The target is a DUF4219 domain-containing protein from the spider Araneus ventricosus, possibly just one domain of it. Its site is largely helical, with lysines and arginines surrounding exposed leucines, serines and tyrosines.

Target sequence: MDKLEYQAIEKLDASNYNSWCDDVRVILLEKDCWDIVQGTETSPAEGATAKEVRDYRLRKSRAYSIIYLNTEKTHQPLISDTEDARQAWEKLEQHFRPESRA

Starting minibinder, 91 residues: SSSSESFDEKIERPVRNFERKVMRLLREGESDEYKIFNLFDNLYDDILDVVDDEDDDDDDDVDEDDLDDVVDLVREVQRSILEILDNIQSS

A model of the two together, with the target as the first chain:
């Protein structure tokens, strides 16, 4: 009754990109999706079972949904053409992250 | 036609359960969209359970087309939720 699960982070806008990244990364880690978004897990491991392949594909879809739903409506068009979590993350980074600190 | 429950029917159950929970929150006047988003994310857990259970069958494989259909369905559910929330805010 009071065991509510929710993703209580501010949606992405121009003023909160760095804190948004930190908050969303925590959610993605909790859901076992961060390696897919980060790009270190790009496919199921070699020798993966059919179950592991299906789990990977569902986690990939879940990662995209987490990013999309935590993006402000006015910015969702930046990522709506892709259904890929890694590409979505990169497009948001290109749009919002200052390059001067690289 | 008296055979065991199909994969499609097994996937429909958690989707219907999710929809029922969302409708209950909306009837109660809940306006915190994050509660609905959490219910939607929990739907992924329920779908994973269905997909994992299919591995135990003799007929066993959820093929790529079935999984593509599941992903498409979940994406459609997401869009429907966003439309509902948008309509509530427009009043």
């Amino acid at each position: 009754m009071d065991k509510l699960e929710y993703q209580a982070i501010e949606k992405l806008d121009a003023s909160n990109y760095n804190s948004w990244c930190d908050d969303v990364r925590v959610i993605l880690l909790e859901k076992d999706c961060w390696d897919i978004v980060q790009g270190t897990e790009t496919s199921p491991a070699e020798g993966a079972t059919a179950k592991e392949v299906r789990d990977y594909r569902l986690r990939k879809s879940r990662a995209y949904s987490i990013i999309y739903l935590n993006t402000e409506k006015t910015h969702q068009p930046l990522i709506s053409d892709t259904e890929d979590a890694r590409q979505a993350w990169e497009k948001l980074e290109q749009h919002f992250r200052p390059e001067s600190r690289a | 036609s008296s055979s065991s429950e199909s994969f499609d029917e097994k996937i429909e159950r958690p989707v219907r359960n999710f929809e029922r929970k969302v409708m209950r929150l909306l009837r109660e006047g809940e306006s915190d969209e994050y509660k609905i988003f959490n219910l939607f994310d929990n739907l992924y857990d329920d779908i994973l359970d269905v997909v994992d259970d299919e591995d135990d069958d003799d007929d066993d494989d959820v093929d790529e087309d079935d999984l593509d259909d599941v992903v498409d369905l979940v994406r459609e559910v997401q869009r429907s939720i966003l439309e509902i929330l948008d309509n509530i805010q427009s009043s």

All structures and outcomes are computed predictions, and none has been tested experimentally. Each mutant is compared with the parent sequence, the best design so far, and only improvements are carried forward.

## Mutant 1

Glutamate 33 to aspartate and aspartate 45 to phenylalanine alter the binder's second helix, where the old residues form salt bridges with target Lys11 and Arg62, respectively. If both mutations are made, binding is predicted to be far poorer. No reliable complex emerges. Losing the charge facing Arg62 is a plausible cause, but the two effects cannot be separated.

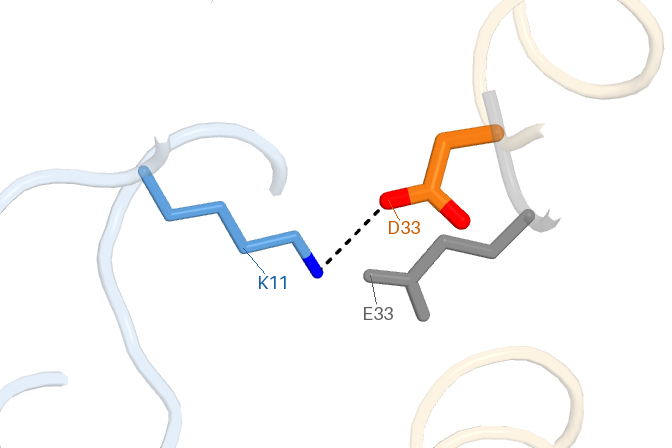
Glutamate 33 to aspartate beside target Lys11, with the old side chain gray, the new one orange and the target's residues blue. Each close-up shows one of several predicted models, with close polar atoms joined by dashes; the description keeps to bonds found in a majority of the models.

## Mutant 2

Glutamine 78 to serine shortens a third-helix residue that hydrogen-bonds to target Ser65 and rests against Leu69. The variant is predicted to be less able to bind. Ser78 only grazes target Ser65, Tyr68 and Leu69, suggesting that this position needs more reach.

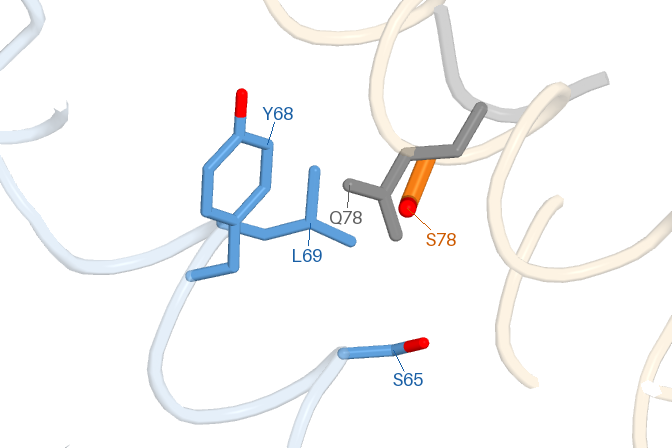
Glutamine 78 to serine, with target Ser65, Tyr68 and Leu69.

## Mutant 3

Phenylalanine 37 to glycine and leucine 48 to tyrosine replace second-helix residues lying against target Leu69 and Leu58, respectively. Once both are in the sequence, expected affinity is much lower. The binder cannot be placed with confidence. Glycine removes packing and may loosen the helix, while tyrosine may crowd its neighbors.

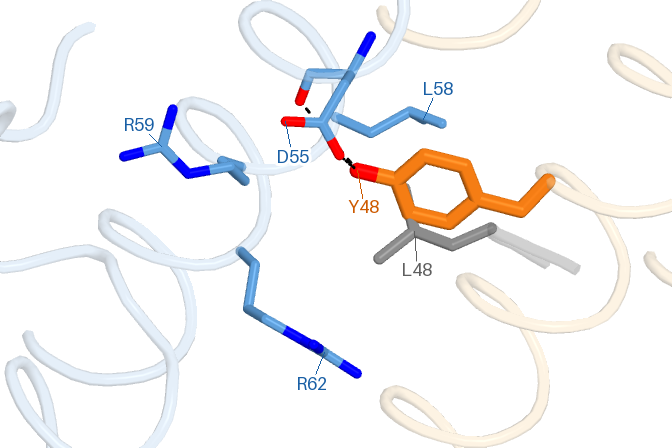
Leucine 48 to tyrosine, with target Asp55, Leu58, Arg59 and Arg62.

## Mutant 4

Glutamate 33 to valine replaces the acid paired with target Lys11. Once it is introduced, the design becomes a weaker binder in the prediction. Val33 meets target Tyr6 instead, and binder Asn38 and Val62 lose hydrogen bonds to the target. These wider shifts may matter more than the missing salt bridge.

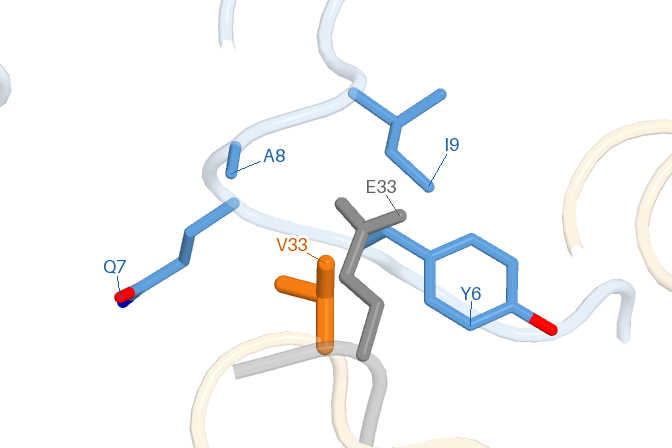
Glutamate 33 to valine, with the old binder laid onto the new pose, beside target Tyr6, Gln7, Ala8 and Ile9.

## Mutant 5

Aspartate 45 to tryptophan replaces a partner of target Arg62, and leucine 67 to methionine alters third-helix packing against target Arg54, Arg57 and Leu58. Together, the changes sharply decrease predicted affinity. No dependable pose results, possibly because a bulky ring cannot pair with arginine as the acid does, although methionine may contribute.

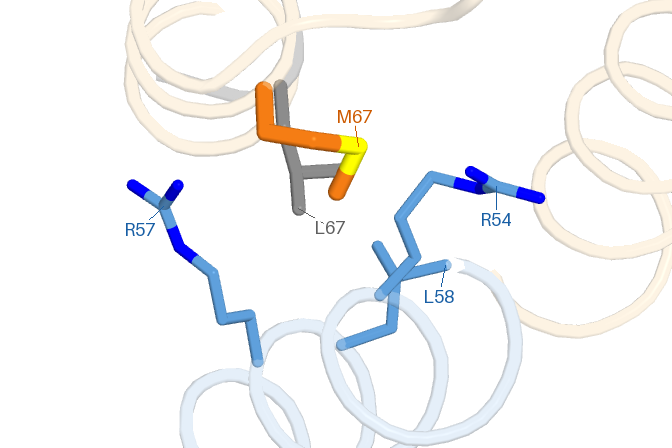
Leucine 67 to methionine, with target Arg54, Arg57 and Leu58.

## Mutant 6

Glutamate 33 to glutamine neutralizes the partner of target Lys11, while valine 62 to isoleucine enlarges a loop residue touching target Arg54. The modeled complex suggests that the pair loosens binding. Gln33 hydrogen-bonds to Lys11, and Ile62 keeps valine's packing and backbone hydrogen bond. These modest differences do not identify the cause.

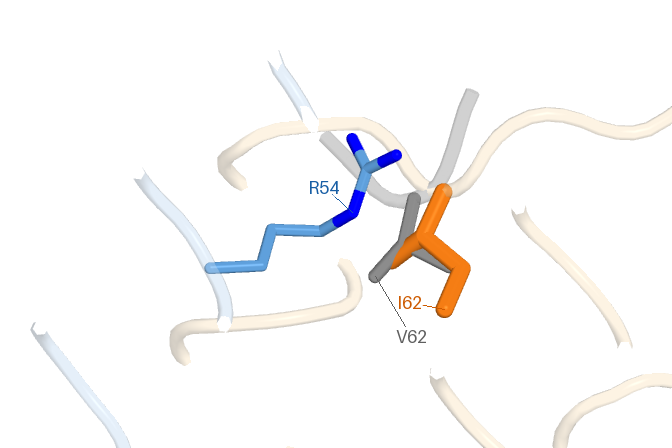
Valine 62 to isoleucine, with target Arg54.

## Mutant 7

Leucine 82 to valine trims a third-helix residue contacting target Tyr68 and Leu69. If this mutation is made, predicted binding is comparable. Val82 retains only the Tyr68 contact, which appears to suffice.

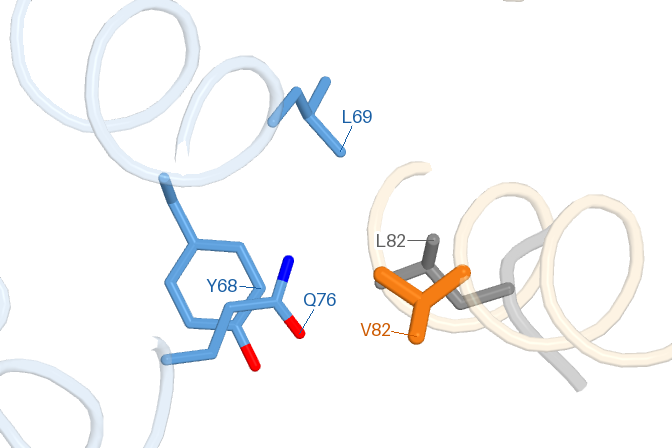
Leucine 82 to valine, with target Tyr68, Leu69 and Gln76.

## Mutant 8

Phenylalanine 37 to leucine alters a contact with target Leu69, and aspartate 41 to serine, one helical turn away, replaces an acid bridging target Lys31 and Arg62. The variant is predicted to be better able to bind and becomes the parent sequence.

Leu37 reaches both target Tyr6 and Leu69, Ser41 hydrogen-bonds to Arg62, and binder Asp45 picks up the Lys31 salt bridge. Leucine may fit this hydrophobic patch better, though this mutant alone cannot assign the credit.

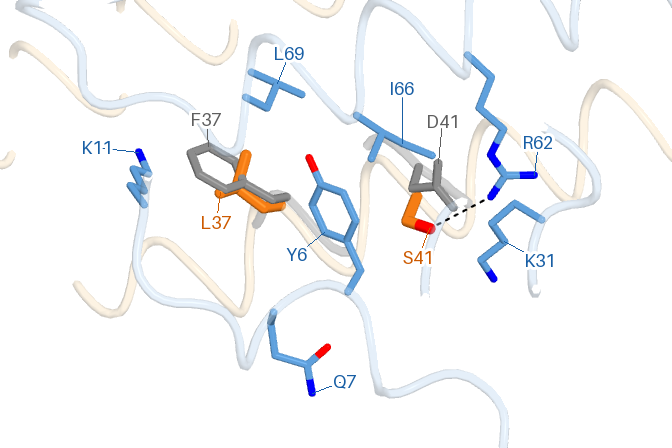
Aspartate 41 to serine and phenylalanine 37 to leucine, with target Tyr6, Lys31, Arg62 and Leu69 among the residues drawn.

## Mutant 9

Leucine 67 to phenylalanine enlarges a residue now lying against target Val53, Arg54 and Arg57. With it in the sequence, computed affinity is essentially unchanged. Phe67 trades Val53 for target Leu58, and gains and losses elsewhere seem to balance.

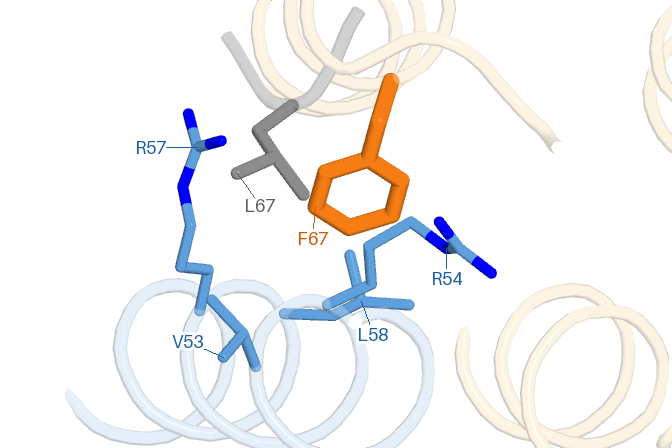
Leucine 67 to phenylalanine, with target Val53, Arg54, Arg57 and Leu58.

## Mutant 10

Valine 71 to histidine changes a third-helix residue resting on target Arg57. Once it is introduced, the binder is expected to be far weaker. There is no trustworthy pose to inspect, but a larger, polar ring may fit poorly where the helices meet.

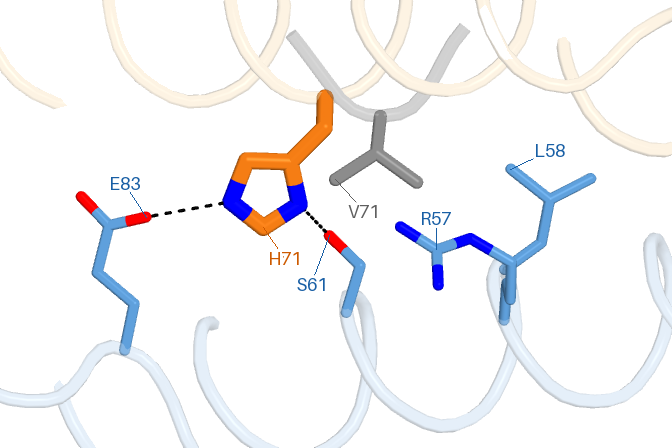
Valine 71 to histidine, with target Arg57, Leu58, Ser61 and Glu83.

## Mutant 11

Tyrosine 44 to arginine accompanies valine 70 to alanine. The tyrosine hydrogen-bonds to target Ser61 and lies against Arg62 and Ser65, while the valine touches target Leu58. The changes greatly decrease predicted affinity, leaving the binder's placement uncertain. Added positive charge on a basic surface, reduced packing, or both could be responsible.

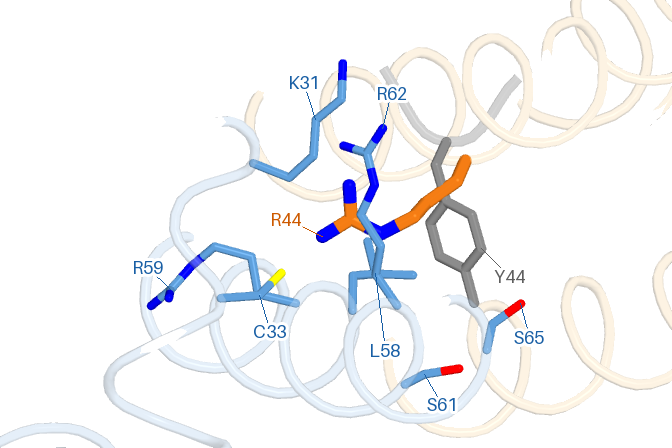
Tyrosine 44 to arginine, with the mutant laid onto the earlier design's pose, near target Leu58, Ser61, Arg62 and Ser65.

## Mutant 12

Asparagine 38 to glutamine lengthens a second-helix residue that now only brushes target Leu4 and Tyr6. The modeled complex suggests tighter binding, and this mutant becomes the parent sequence. Gln38 itself just skims target Glu5 and Tyr6, so its contacts do not explain the gain. New hydrogen bonds may contribute, from binder Tyr44 to the target's Arg62 backbone and from the binder's Glu54 backbone to target Lys51.

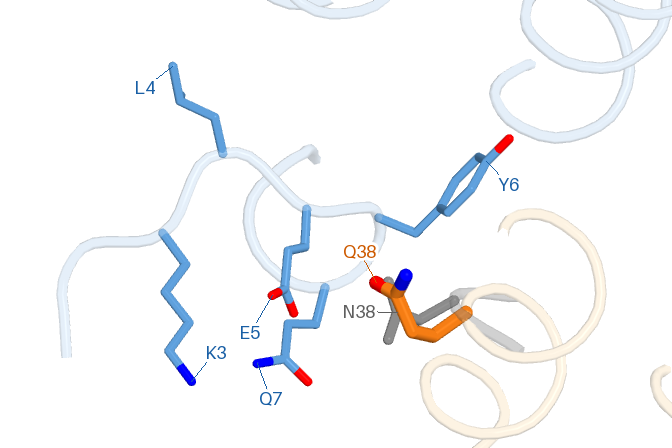
Asparagine 38 to glutamine, with target Lys3 through Gln7.

## Mutant 13

Aspartate 52 to glutamate extends an acid that sits near target Asp55 and hydrogen-bonds through its backbone to target Lys51. If it is made, binding is expected to be comparable. Glu52 keeps both the bond and the like-charged neighbor, probably leaving the balance intact.

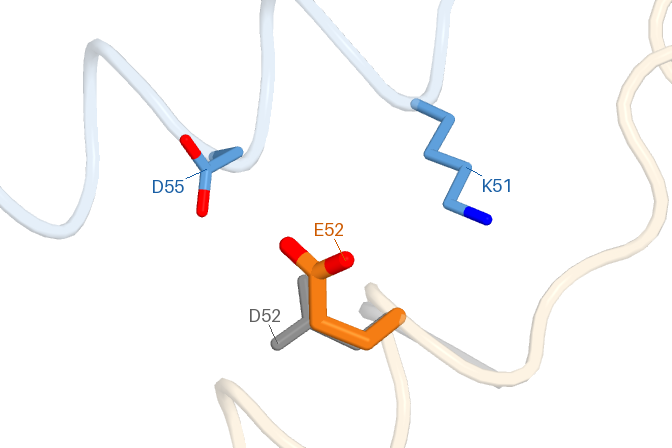
Aspartate 52 to glutamate, with target Lys51 and Asp55.

## Mutant 14

Glutamine 78 to histidine replaces the amide contacting target Ser65 and Leu69. The variant is predicted to bind better and becomes the parent sequence. His78 preserves the Ser65 hydrogen bond and existing packing while adding target Tyr68. Its ring appears to combine polarity with the reach that serine lacks.

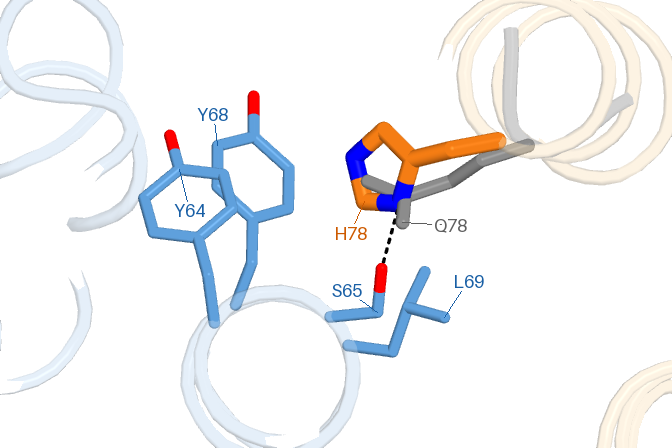
Glutamine 78 to histidine, with target Tyr64, Ser65, Tyr68 and Leu69.

## Mutant 15

Aspartate 45 to glutamate lengthens the acid paired with target Arg62, and leucine 82 to glutamate replaces a contact with target Tyr68. Once both are present, predicted affinity is much lower. No convincing complex forms. The longer acid may misalign the salt bridge, or a charge may be costly against the tyrosine ring.

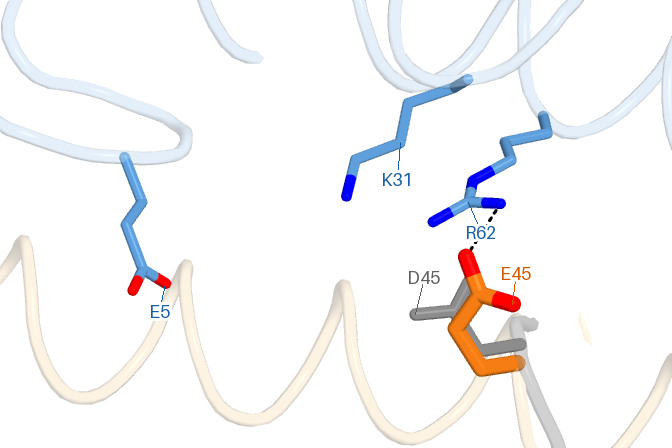
Aspartate 45 to glutamate, with target Glu5, Lys31 and Arg62.

## Mutant 16

Serine 41 to aspartate restores the starting residue where serine hydrogen-bonds to target Arg62. The modeled binder becomes neither appreciably tighter nor weaker, so serine stays. Asp41 regains salt bridges with target Lys31 and Arg62. This near tie suggests that Leu37 drives the gain in mutant 8, although the surrounding sequence now differs.

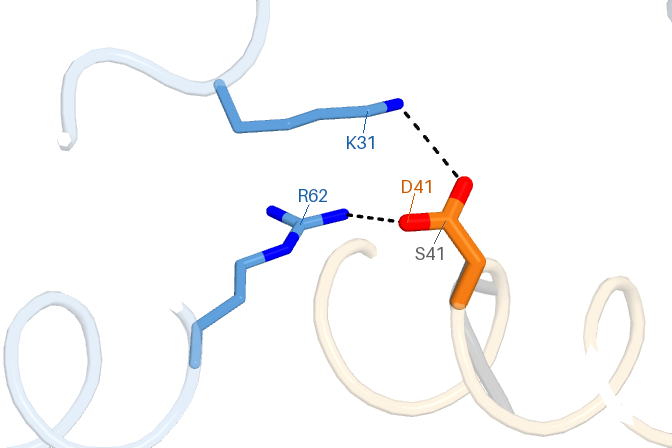
Serine 41 to aspartate, with target Lys31 and Arg62.

## Mutant 17

Glutamate 33 to isoleucine replaces the salt-bridge partner of target Lys11. The change hardly alters predicted affinity. Ile33 makes only glancing contact with Lys11, so the bridge seems dispensable in this parent sequence. The contacts leave unclear why the similar valine fares worse in the starting design.

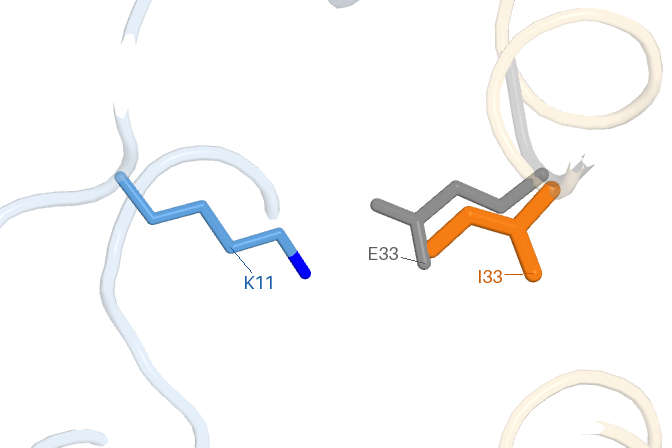
Glutamate 33 to isoleucine, with target Lys11.

## Mutant 18

Glutamine 38 to proline changes a residue now grazing target Lys3, and aspartate 45 to asparagine neutralizes the partner of target Arg62. Modeling suggests that the pair greatly loosens binding, and it yields no reliable pose. Proline may disrupt the second helix, while asparagine cannot form the salt bridge.

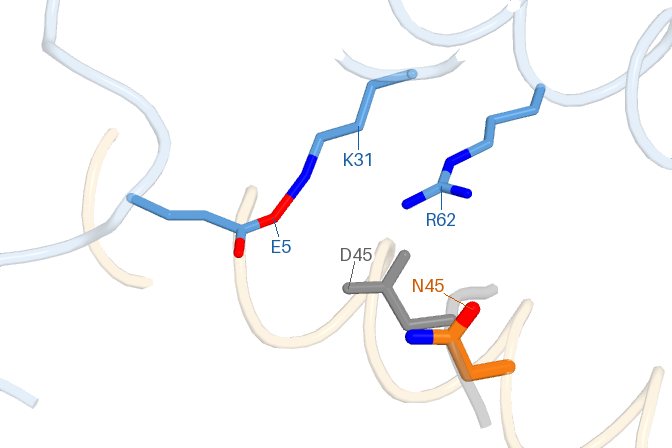
Aspartate 45 to asparagine, with target Glu5, Lys31 and Arg62.

## The best design and what the target favors

Mutant 14 is the best overall and is predicted to bind far better than the start, with a confidently modeled interface. It carries phenylalanine 37 to leucine, asparagine 38 to glutamine, aspartate 41 to serine and glutamine 78 to histidine.

Final sequence: SSSSESFDEKIERPVRNFERKVMRLLREGESDEYKILQLFSNLYDDILDVVDDEDDDDDDDVDEDDLDDVVDLVREVHRSILEILDNIQSS

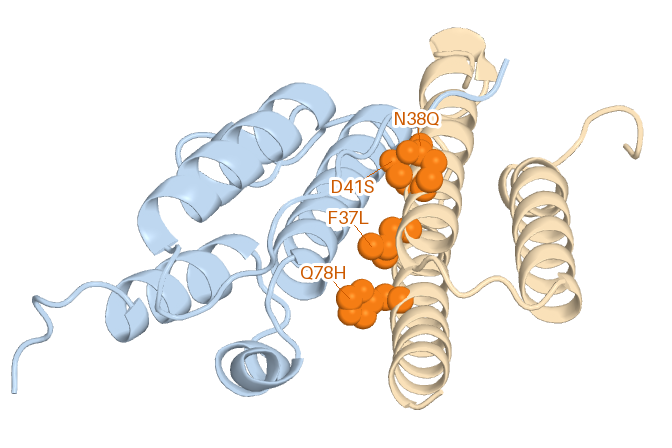
The final complex, with the target pale blue, the binder pale orange and side chains that differ from the start as orange spheres.

The predictions favor two binder helices that cover the target's leucines and offer acids to its basic residues. Binder Tyr44, Ile47, Leu48, Val70 and Val74 surround target Leu58, while Leu37, Phe40 and His78 cover target Leu69. Binder Asp45 pairs with target Arg62, Glu64 and Asp68 with Arg57, and Asp86 with Lys73.

Within the binder, the clearest preferences are a hydrogen-bonding ring at 78, glutamine over asparagine at 38 and compact valine over histidine at 71, with leucine probably preferred at 37. There is latitude for serine or aspartate at 41, either acid at 52, leucine or phenylalanine at 67, and leucine or valine at 82. Glutamate is a safe choice at 33, though not always needed.

The predictions argue against shortening residue 78 to serine or placing a polar ring at 71. Every mutant that replaces Asp45 also fares far worse, as do those with glycine at 37, proline at 38, arginine at 44, tyrosine at 48, alanine at 70 or glutamate at 82. These are best avoided, although each appears alongside a second mutation and its individual cost remains unknown.